Interviewer: The target is an ArsR family transcriptional regulator from Desulfovibrio: MSFQTVLAEDRRLCILRLLSGSPGREANHYVLKTALQSLGHAVSHDVVKGDLAWLDAQGLVATSDKSDVTVATLRAYGQDVADGVASVPGVKRPMPGE

The starting nanobody, numbered sequentially along the chain, is: QVQLQESGGGLVQAGGSLRLSCAASGSNIIINVAGWYRQAPGKEREQVAGIFLDGRTFYADSVKGRFTISRDNDTVYLQMNSLKPEDTAVYYCAANIRRRGSGGRSYDYWGQGTQVTVSS

Predicted complex (target, then binder):
């Protein structure tokens, strides 16, 4: 597995955990992009939107588009993955105590 | 031009320890993630350990509790304790690296590899 793939799997976990700690378990993709940069993930808006669409397709988040802004809300299954209670191929499993 | 250089491989008896180092060279680089892969004869290359820019780490199940990865600026270390003959392989440093101000474009880089041989 390449480090490009390792980064993508970690970034997806970071998104779930950011949503888990956000008011209403929800954030828009601009907020997520900024927060991801402080976690070591400096990626384009399109990459963030692509991750949100992918997470939605897995049932981990719900997304809605308003104009060109994507808002993501963490689903219960997404919370389980963020906590390490469940696992999904394509999302990094969190270390205990993260 | 970015280059990765491994050091610290060698021959060690089972139960012994080795410390691998990987130095990344290049101007204005940011290592998004770095770590180690290994390949034994007749086997596929496998991921051993990695460390993210923010310090979070990950390990293959076969090395958890025995190996510790760390980083200091542009140098990455793998402390390998309680070595077993099954750990015998060529160990490759690898990293995903971007340059400061590049707009986030990054690439995977590989070292030349260093031999680790664990004798029983």
């Amino acid at each position: 597995m390449s480090f490009q793939t390792v980064l993508a799997e970690d970034r997806r976990l970071c998104i779930l955990r950011l949503l888990s700690g956000s008011p209403g378990r929800e954030a828009n993709h601009y907020v997520l992009k900024t927060a991801l940069q402080s976690l070591g993930h400096a990626v384009s808006h399109d990459v963030v939107k692509g991750d949100l669409a992918w997470l939605d397709a897995q049932g981990l988040v719900a997304t809605s588009d308003k104009s060109d802004v994507t808002v993501a809300t963490l689903r219960a299954y997404g919370q389980d993955v963020a906590d390490g209670v469940a696992s999904v191929p394509g999302v990094k499993r969190p270390m205990p105590g993260e | 031009q970015v280059q990765l250089q491994e050091s610290g491989g060698g021959l060690v008896q089972a139960g012994g320890s080795l410390r691998l180092s990987c130095a990344a060279s290049g101007s204005n680089i940011i290592i998004n993630v770095a770590g180690w892969y290994r390949q034994a004869p007749g086997k596929e290359r496998e991921q051993v350990a990695g460390i993210f820019l923010d310090g979070r780490t990950f390990y293959a199940d076969s090395v958890k509790g025995r190996f510790t990865i760390s980083r200091d600026n542009d140098t990455v270390y793998l402390q390998m304790n309680s070595l077993k003959p099954e750990d015998t392989a060529v160990y490759y440093c690898a990293a995903n690296i971007r340059r400061r101000g590049s707009g986030g474009r990054s690439y995977d880089y590989w070292g030349q590899g260093t031999q680790v041989t664990v004798s029983s």

Designer: Every structure and outcome here is a computed prediction, not a laboratory measurement.

Interviewer: What does p.Val33Phe do in the binder's CDR1?

Designer: Predicted affinity decreases. Val33 rests against Phe3 and Leu7 on a target helix, and with phenylalanine the complex has no reliable placement. The ring may be too bulky for that spot.

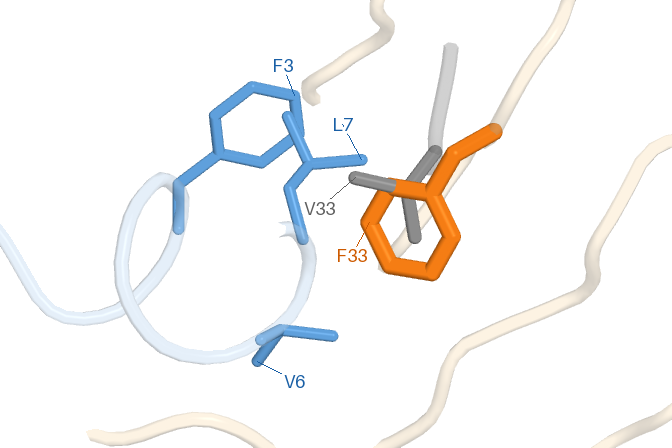
The p.Val33Phe edit near target Phe3, Val6 and Leu7, with the old side chain gray, the new one orange and target residues blue. Only one of the repeated predictions is pictured each time, with dashes for its possible hydrogen bonds; the text counts only contacts that most of the models share.

Interviewer: And p.Val33Ile + p.Gly103Asp + p.Arg105Glu, the latter two in CDR3?

Designer: Predicted binding is much stronger, making this the current lead. Ile33 keeps target Phe3 and Leu7 and reaches Val6 too. Asp103 forms a salt bridge with target Lys33, where glycine had no steady partner, while position 105 stays unengaged. Elsewhere, binder Asp108 gains a hydrogen bond to the target's Gln4 backbone, and binder Phe52 loses Val6. Both hydrophobic fit and charge pairing could contribute.

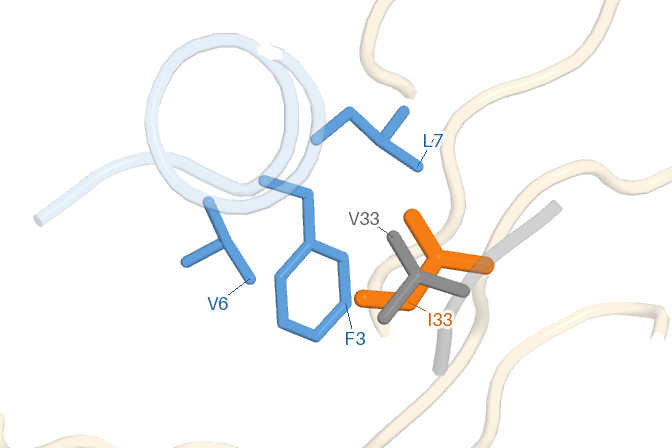
The p.Val33Ile edit beside target Phe3, Val6 and Leu7.

Interviewer: How about p.Asn96Ser + p.Ser106Asn in CDR3?

Designer: The mutant scores far below the current lead. Asn96 lies against target Leu7 and Ser106 grazes Gln4, but after the edits no dependable pose emerges. Shortening residue 96 might sacrifice packing, though I cannot separate the two effects.

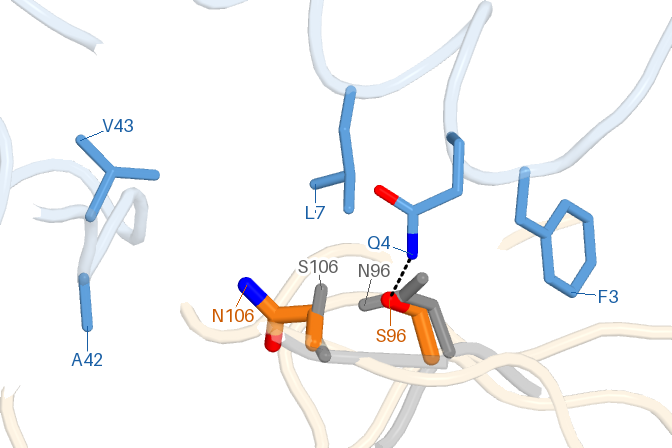
The p.Asn96Ser + p.Ser106Asn edits with target Phe3, Gln4, Leu7, Ala42 and Val43.

Interviewer: What happens with p.Asp108Ile, later in CDR3?

Designer: It is predicted to bind far more weakly, with an uncertain pose. Isoleucine's side chain cannot reproduce aspartate's hydrogen bond to the target's Gln4 backbone, which may anchor this particular arrangement.

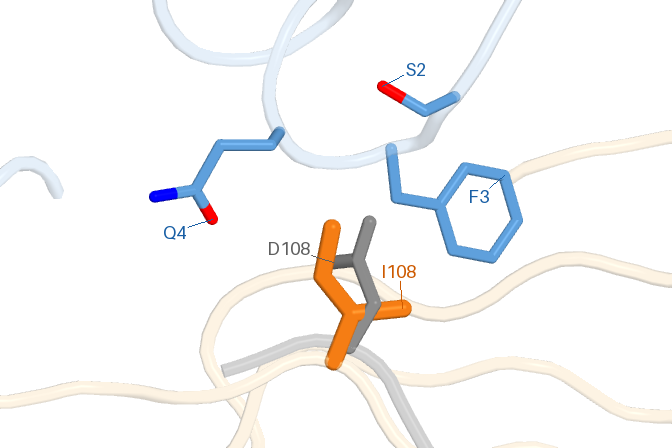
The p.Asp108Ile edit overlaid on the earlier pose, near target Ser2, Phe3 and Gln4.

Interviewer: And p.Phe58His in CDR2?

Designer: Predicted affinity decreases sharply, and the binder finds no settled position. Phe58 covers target Val6, and the smaller, more polar histidine is probably a poorer partner for it in this pose.

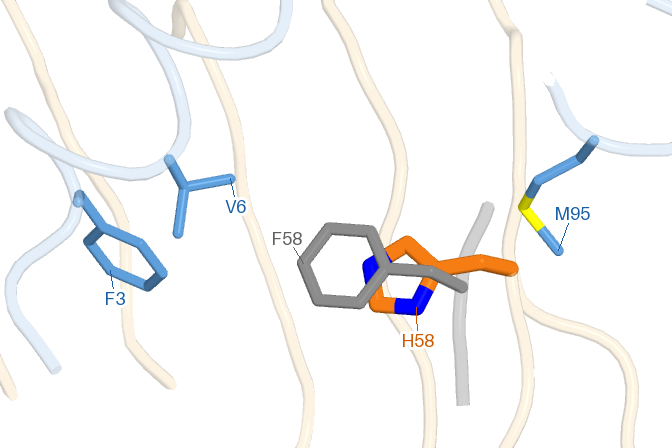
The p.Phe58His edit with target Phe3, Val6 and Met95.

Interviewer: What about p.Ala34Met + p.Arg56Tyr + p.Ala94Ile, one in each CDR?

Designer: That scores far below the current lead, without a trustworthy pose. Ala34 brushes target Phe3 and Ala94 packs against it, so larger residues could crowd the ring. Tyrosine also gives up Arg56's salt bridge with target Asp10, although it removes a positive charge near target Lys92. No single edit can be blamed.

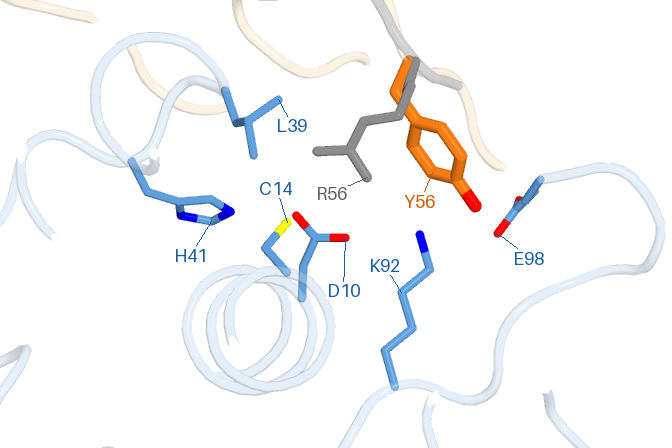
The p.Arg56Tyr edit overlaid on the earlier pose, near target Asp10, Leu39 and Lys92.

Interviewer: Next, p.Phe52Leu in CDR2 + p.Arg98Lys + p.Asp103Met in CDR3?

Designer: Predicted binding is much weaker. In the current lead, Phe52 lies on target Leu7 and Asp10, Arg98 meets Ala42, and Asp103 pairs with Lys33. The mutant's placement is unresolved, and losing either the aromatic ring or the negative charge could matter, as could swapping the arginine.

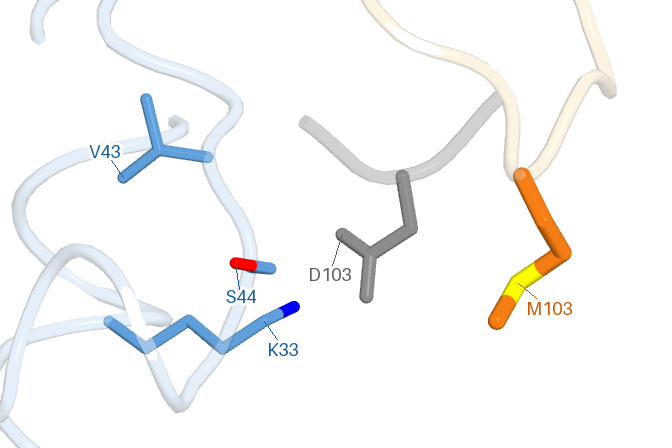
The p.Asp103Met edit overlaid on the earlier pose, near target Lys33, Val43 and Ser44.

Interviewer: And p.Asn96Gln + p.Arg98Ile + p.Asp108Leu, all in CDR3?

Designer: Predicted affinity decreases steeply, leaving no credible pose. These edits alter the residues touching target Leu7, Ala42 and Gln4 together. Leucine cannot supply Asp108's hydrogen bond, which is one plausible cause.

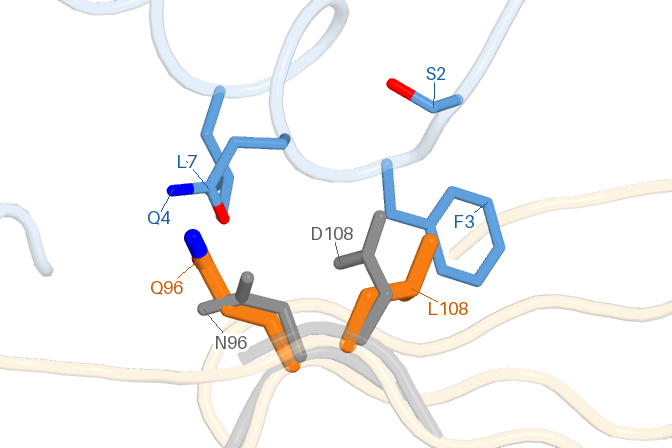
The p.Asn96Gln + p.Asp108Leu edits overlaid on the earlier pose, near target Phe3, Gln4 and Leu7.

Interviewer: What does the smaller p.Asp108Val do alone?

Designer: It is predicted to bind much more weakly, and its position is unclear. Since valine and isoleucine fare alike here, losing the hydrogen bond to target Gln4 seems a likelier explanation than size.

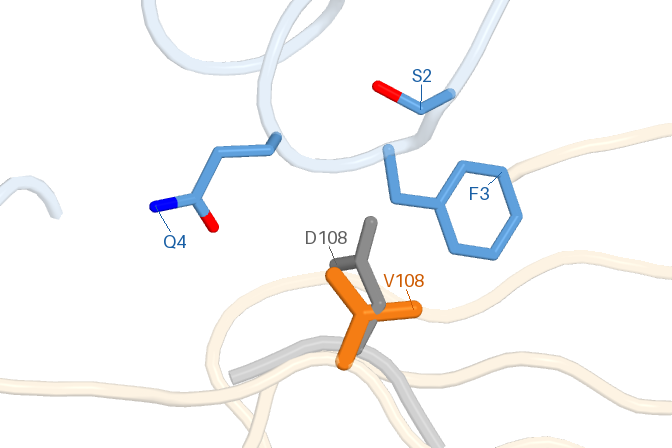
The p.Asp108Val edit overlaid on the earlier pose, near target Ser2, Phe3 and Gln4.

Interviewer: How does p.Gly35Lys in CDR1 + p.Arg56Tyr + p.Asn96Met fare?

Designer: It scores far below the current lead and yields no reliable complex. Gly35 just reaches target Phe3, so lysine would put a long, charged chain beside a hydrophobic ring. The Asp10 salt bridge is also forfeited and Leu7's partner replaced, so the cause remains open.

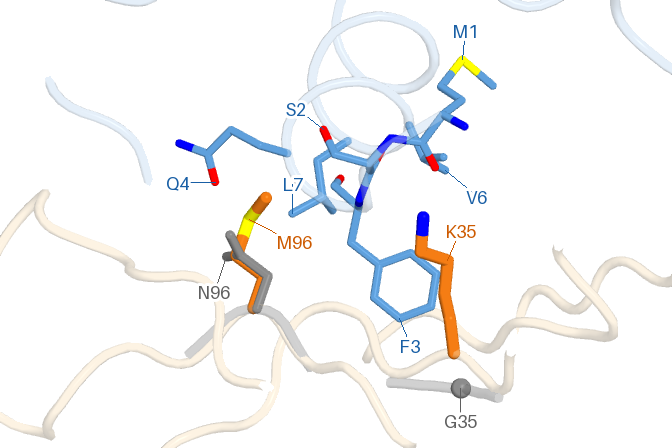
The p.Asn96Met + p.Gly35Lys edits overlaid on the earlier pose, near target Phe3, Val6 and Leu7.

Interviewer: And p.Leu53Ile in CDR2?

Designer: Predicted affinity increases, and this becomes the current lead. Leu53 has no consistent partner, whereas Ile53 nestles against Gly40 in a target loop. Branching closer to the backbone may suit the surface that glycine leaves exposed.

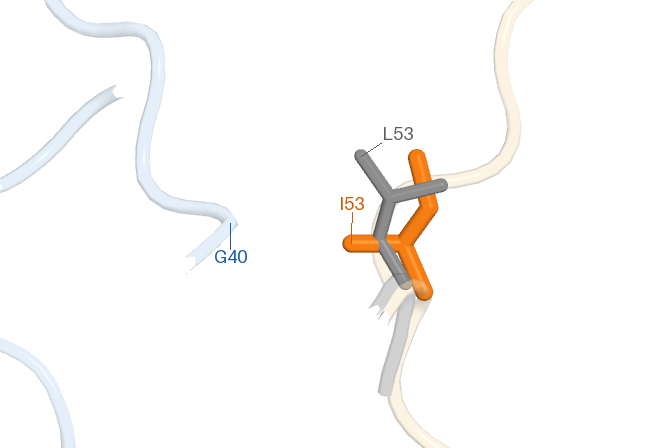
The p.Leu53Ile edit beside target Gly40.

Interviewer: What about p.Gly104Glu in CDR3?

Designer: Predicted binding is essentially unchanged, so the edit is not kept. Glycine skims target Ala42 and Val43, while glutamate packs against them and forms a salt bridge with Lys33. The contacts do not explain why this brings no gain.

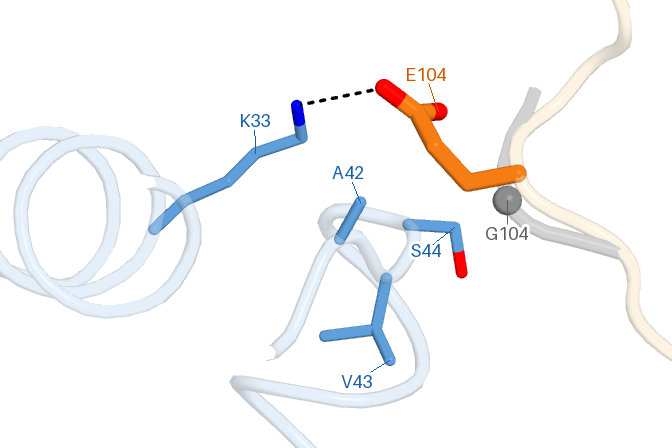
The p.Gly104Glu edit with target Lys33, Ala42, Val43 and Ser44.

Interviewer: And p.Asp108Ile, now that Ile53 is present?

Designer: Predicted binding is again far weaker. Here Asp108 both packs against target Gln4 and hydrogen bonds to its backbone, and replacing it leaves the pose undetermined.

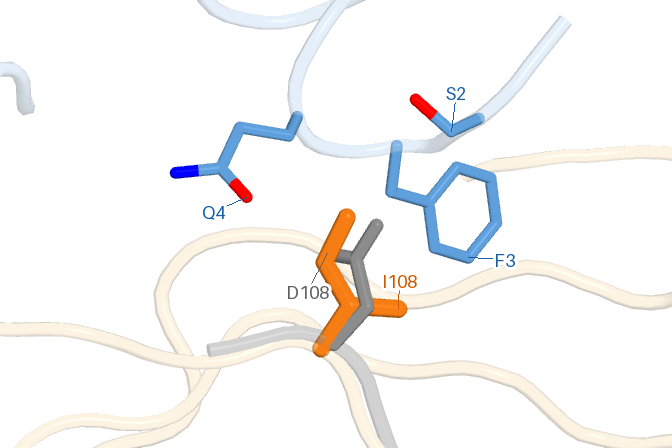
The p.Asp108Ile edit overlaid on the earlier pose, near target Ser2, Phe3 and Gln4.

Interviewer: What about p.Gly104Glu + p.Ser106Gly + p.Asp108Ile?

Designer: The mutant scores far below the current lead, with no settled arrangement. Gly104 only grazes target Ala42 and Val43, as Ser106 does Gln4. Since p.Asp108Ile alone is similarly costly, it could account for the result.

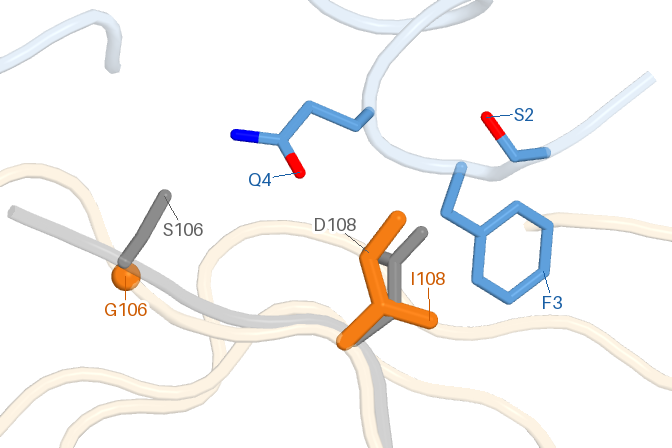
The p.Asp108Ile + p.Ser106Gly edits overlaid on the earlier pose, near target Ser2, Phe3 and Gln4.

Interviewer: And p.Phe52Tyr + p.Ser106Gly + p.Asp108Ile?

Designer: Predicted affinity decreases greatly. Tyrosine retains the ring that Phe52 lays on target Leu7 and Asp10, but the pose is too uncertain to assess it. Losing Asp108's bond to Gln4 may mask whatever the other edits do.

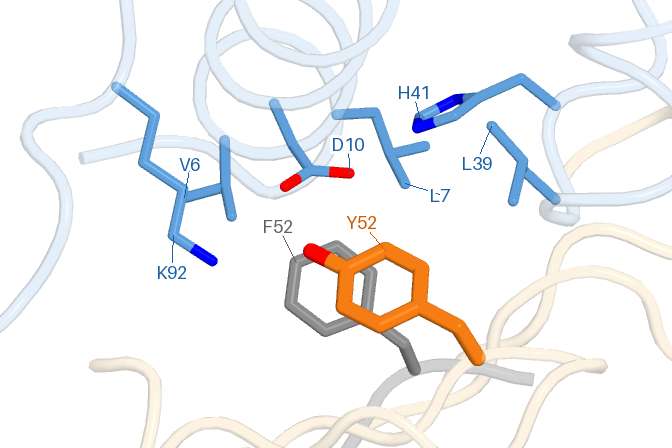
The p.Phe52Tyr edit with target Val6, Leu7, Asp10 and Leu39.

Interviewer: Then what does p.Phe52Tyr do by itself?

Designer: It is predicted to bind more tightly and becomes the current lead. Tyr52 keeps target Leu7 and Asp10 and adds packing against Val6. A ring with a polar tip plausibly suits this boundary between hydrophobic and charged residues. The previous loss therefore probably comes from the accompanying edits.

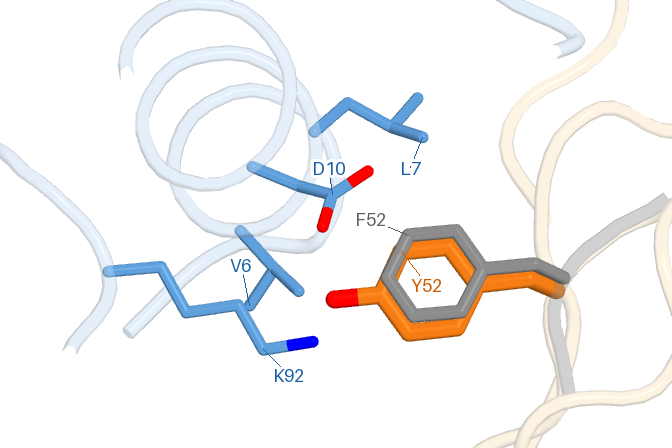
The p.Phe52Tyr edit with target Val6, Leu7, Asp10 and Lys92.

Interviewer: What happens with p.Ile33Ala + p.Phe58His + p.Asp108Ile?

Designer: It scores above the current lead and replaces it. The pose shifts, and Ile108 packs against target Phe3, Gln4 and Leu7 in place of aspartate's hydrogen bond and packing at Gln4. Ile33 covered Phe3, Val6 and Leu7, but Ala33 only brushes Phe3, Leu7 and Gly40. His58 has no steady partner, and the binder's framework Gln47 now meets Val6.

Binder Asn32 moves from target Leu7 to Gly40, Asp54 gains Leu39, and Tyr37 loses its hydrogen bond to the Met1 backbone. Both p.Phe58His and p.Asp108Ile are costly alone on earlier leads. Perhaps shrinking residue 33 permits a new fit in which Ile108 takes over the hydrophobic patch, but no mutant isolates that.

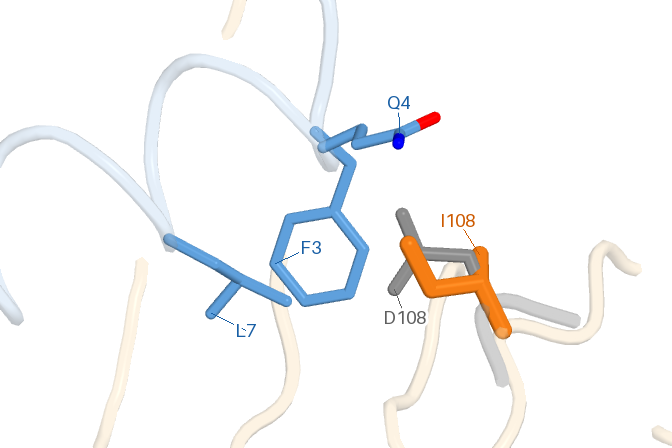
The p.Asp108Ile edit near target Phe3, Gln4 and Leu7, with the old binder overlaid on the new pose.

Interviewer: And p.Gly104Glu + p.Ser106Gly on this background?

Designer: Predicted binding is stronger, so both edits are kept. Gly104's backbone hydrogen bond with target Ser44 is lost, and Glu104 only skims Ala42. Ser106's hydrogen bond to the Ala42 backbone becomes a backbone-to-backbone one from Gly106, and binder Glu105 gains packing against Val43. Glycine's flexibility may help CDR3 lie along this target loop, though neither edit is tested alone in this pose.

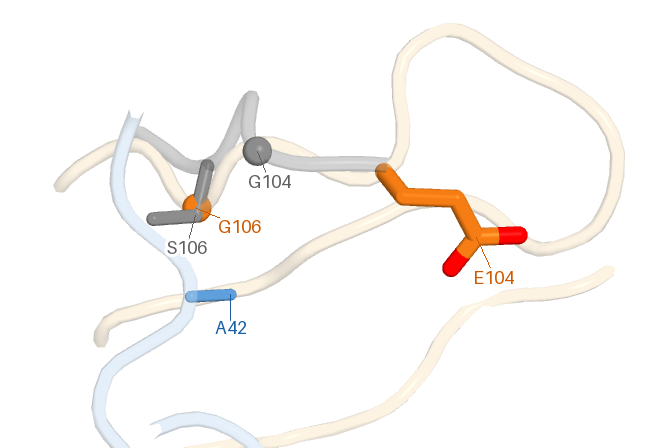
The p.Gly104Glu + p.Ser106Gly edits near target Ala42, with the old binder overlaid on the new pose.

Interviewer: Which design comes out best overall?

Designer: That last mutant, which has a confidently modelled interface and is predicted to bind far more tightly than the start. It carries p.Val33Ala + p.Phe52Tyr + p.Leu53Ile + p.Phe58His + p.Gly103Asp + p.Gly104Glu + p.Arg105Glu + p.Ser106Gly + p.Asp108Ile.

Its sequence is: QVQLQESGGGLVQAGGSLRLSCAASGSNIIINAAGWYRQAPGKEREQVAGIYIDGRTHYADSVKGRFTISRDNDTVYLQMNSLKPEDTAVYYCAANIRRRGSDEEGYIYWGQGTQVTVSS

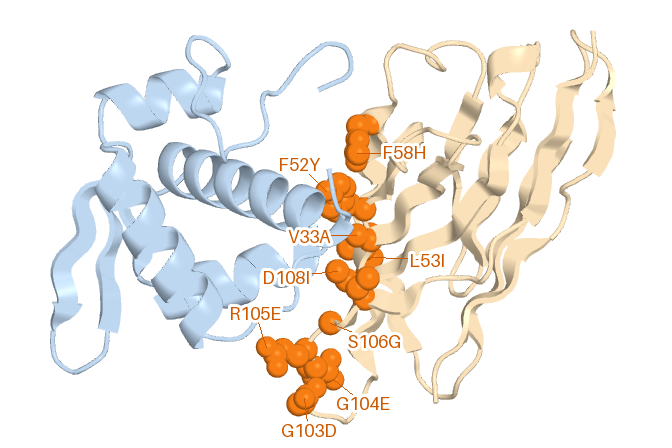
The final complex, with the target pale blue, the binder pale orange and side chains that differ from the start as orange spheres.

Interviewer: So what does this target want from a binder?

Designer: The predictions favor close, largely hydrophobic packing on the target helix bearing Phe3, Val6 and Leu7. Binder Tyr37, Ala94 and Ile108 surround Phe3, with Tyr37 also hydrogen bonding to its backbone. Tyr52, Asn96 and Ile108 cover Leu7, and Gln47 meets Val6. Target Asp10 takes an aromatic neighbor in Tyr52 and a positive partner in Arg56, although that arginine is only ever replaced alongside other edits.

Along the target's Leu39 to Ser44 stretch, they favor a snug fit and bonds to the backbone. Binder Asn32 and the branched Ile53 sit against Gly40, Asp54 against Leu39, and Glu105 and a flexible Gly106 hydrogen bond to Ser44 and Ala42.

They disfavor a bulky ring at binder position 33 and, more tentatively, large side chains at 34, 35 and 94 beside Phe3. An added salt bridge to target Lys33 is no guarantee of improvement. Above all, avoid judging a residue apart from its pose: the earlier arrangement favors Phe58 and a hydrogen-bonding Asp108, while His58 and hydrophobic Ile108 are favored only together with Ala33 in the shifted one.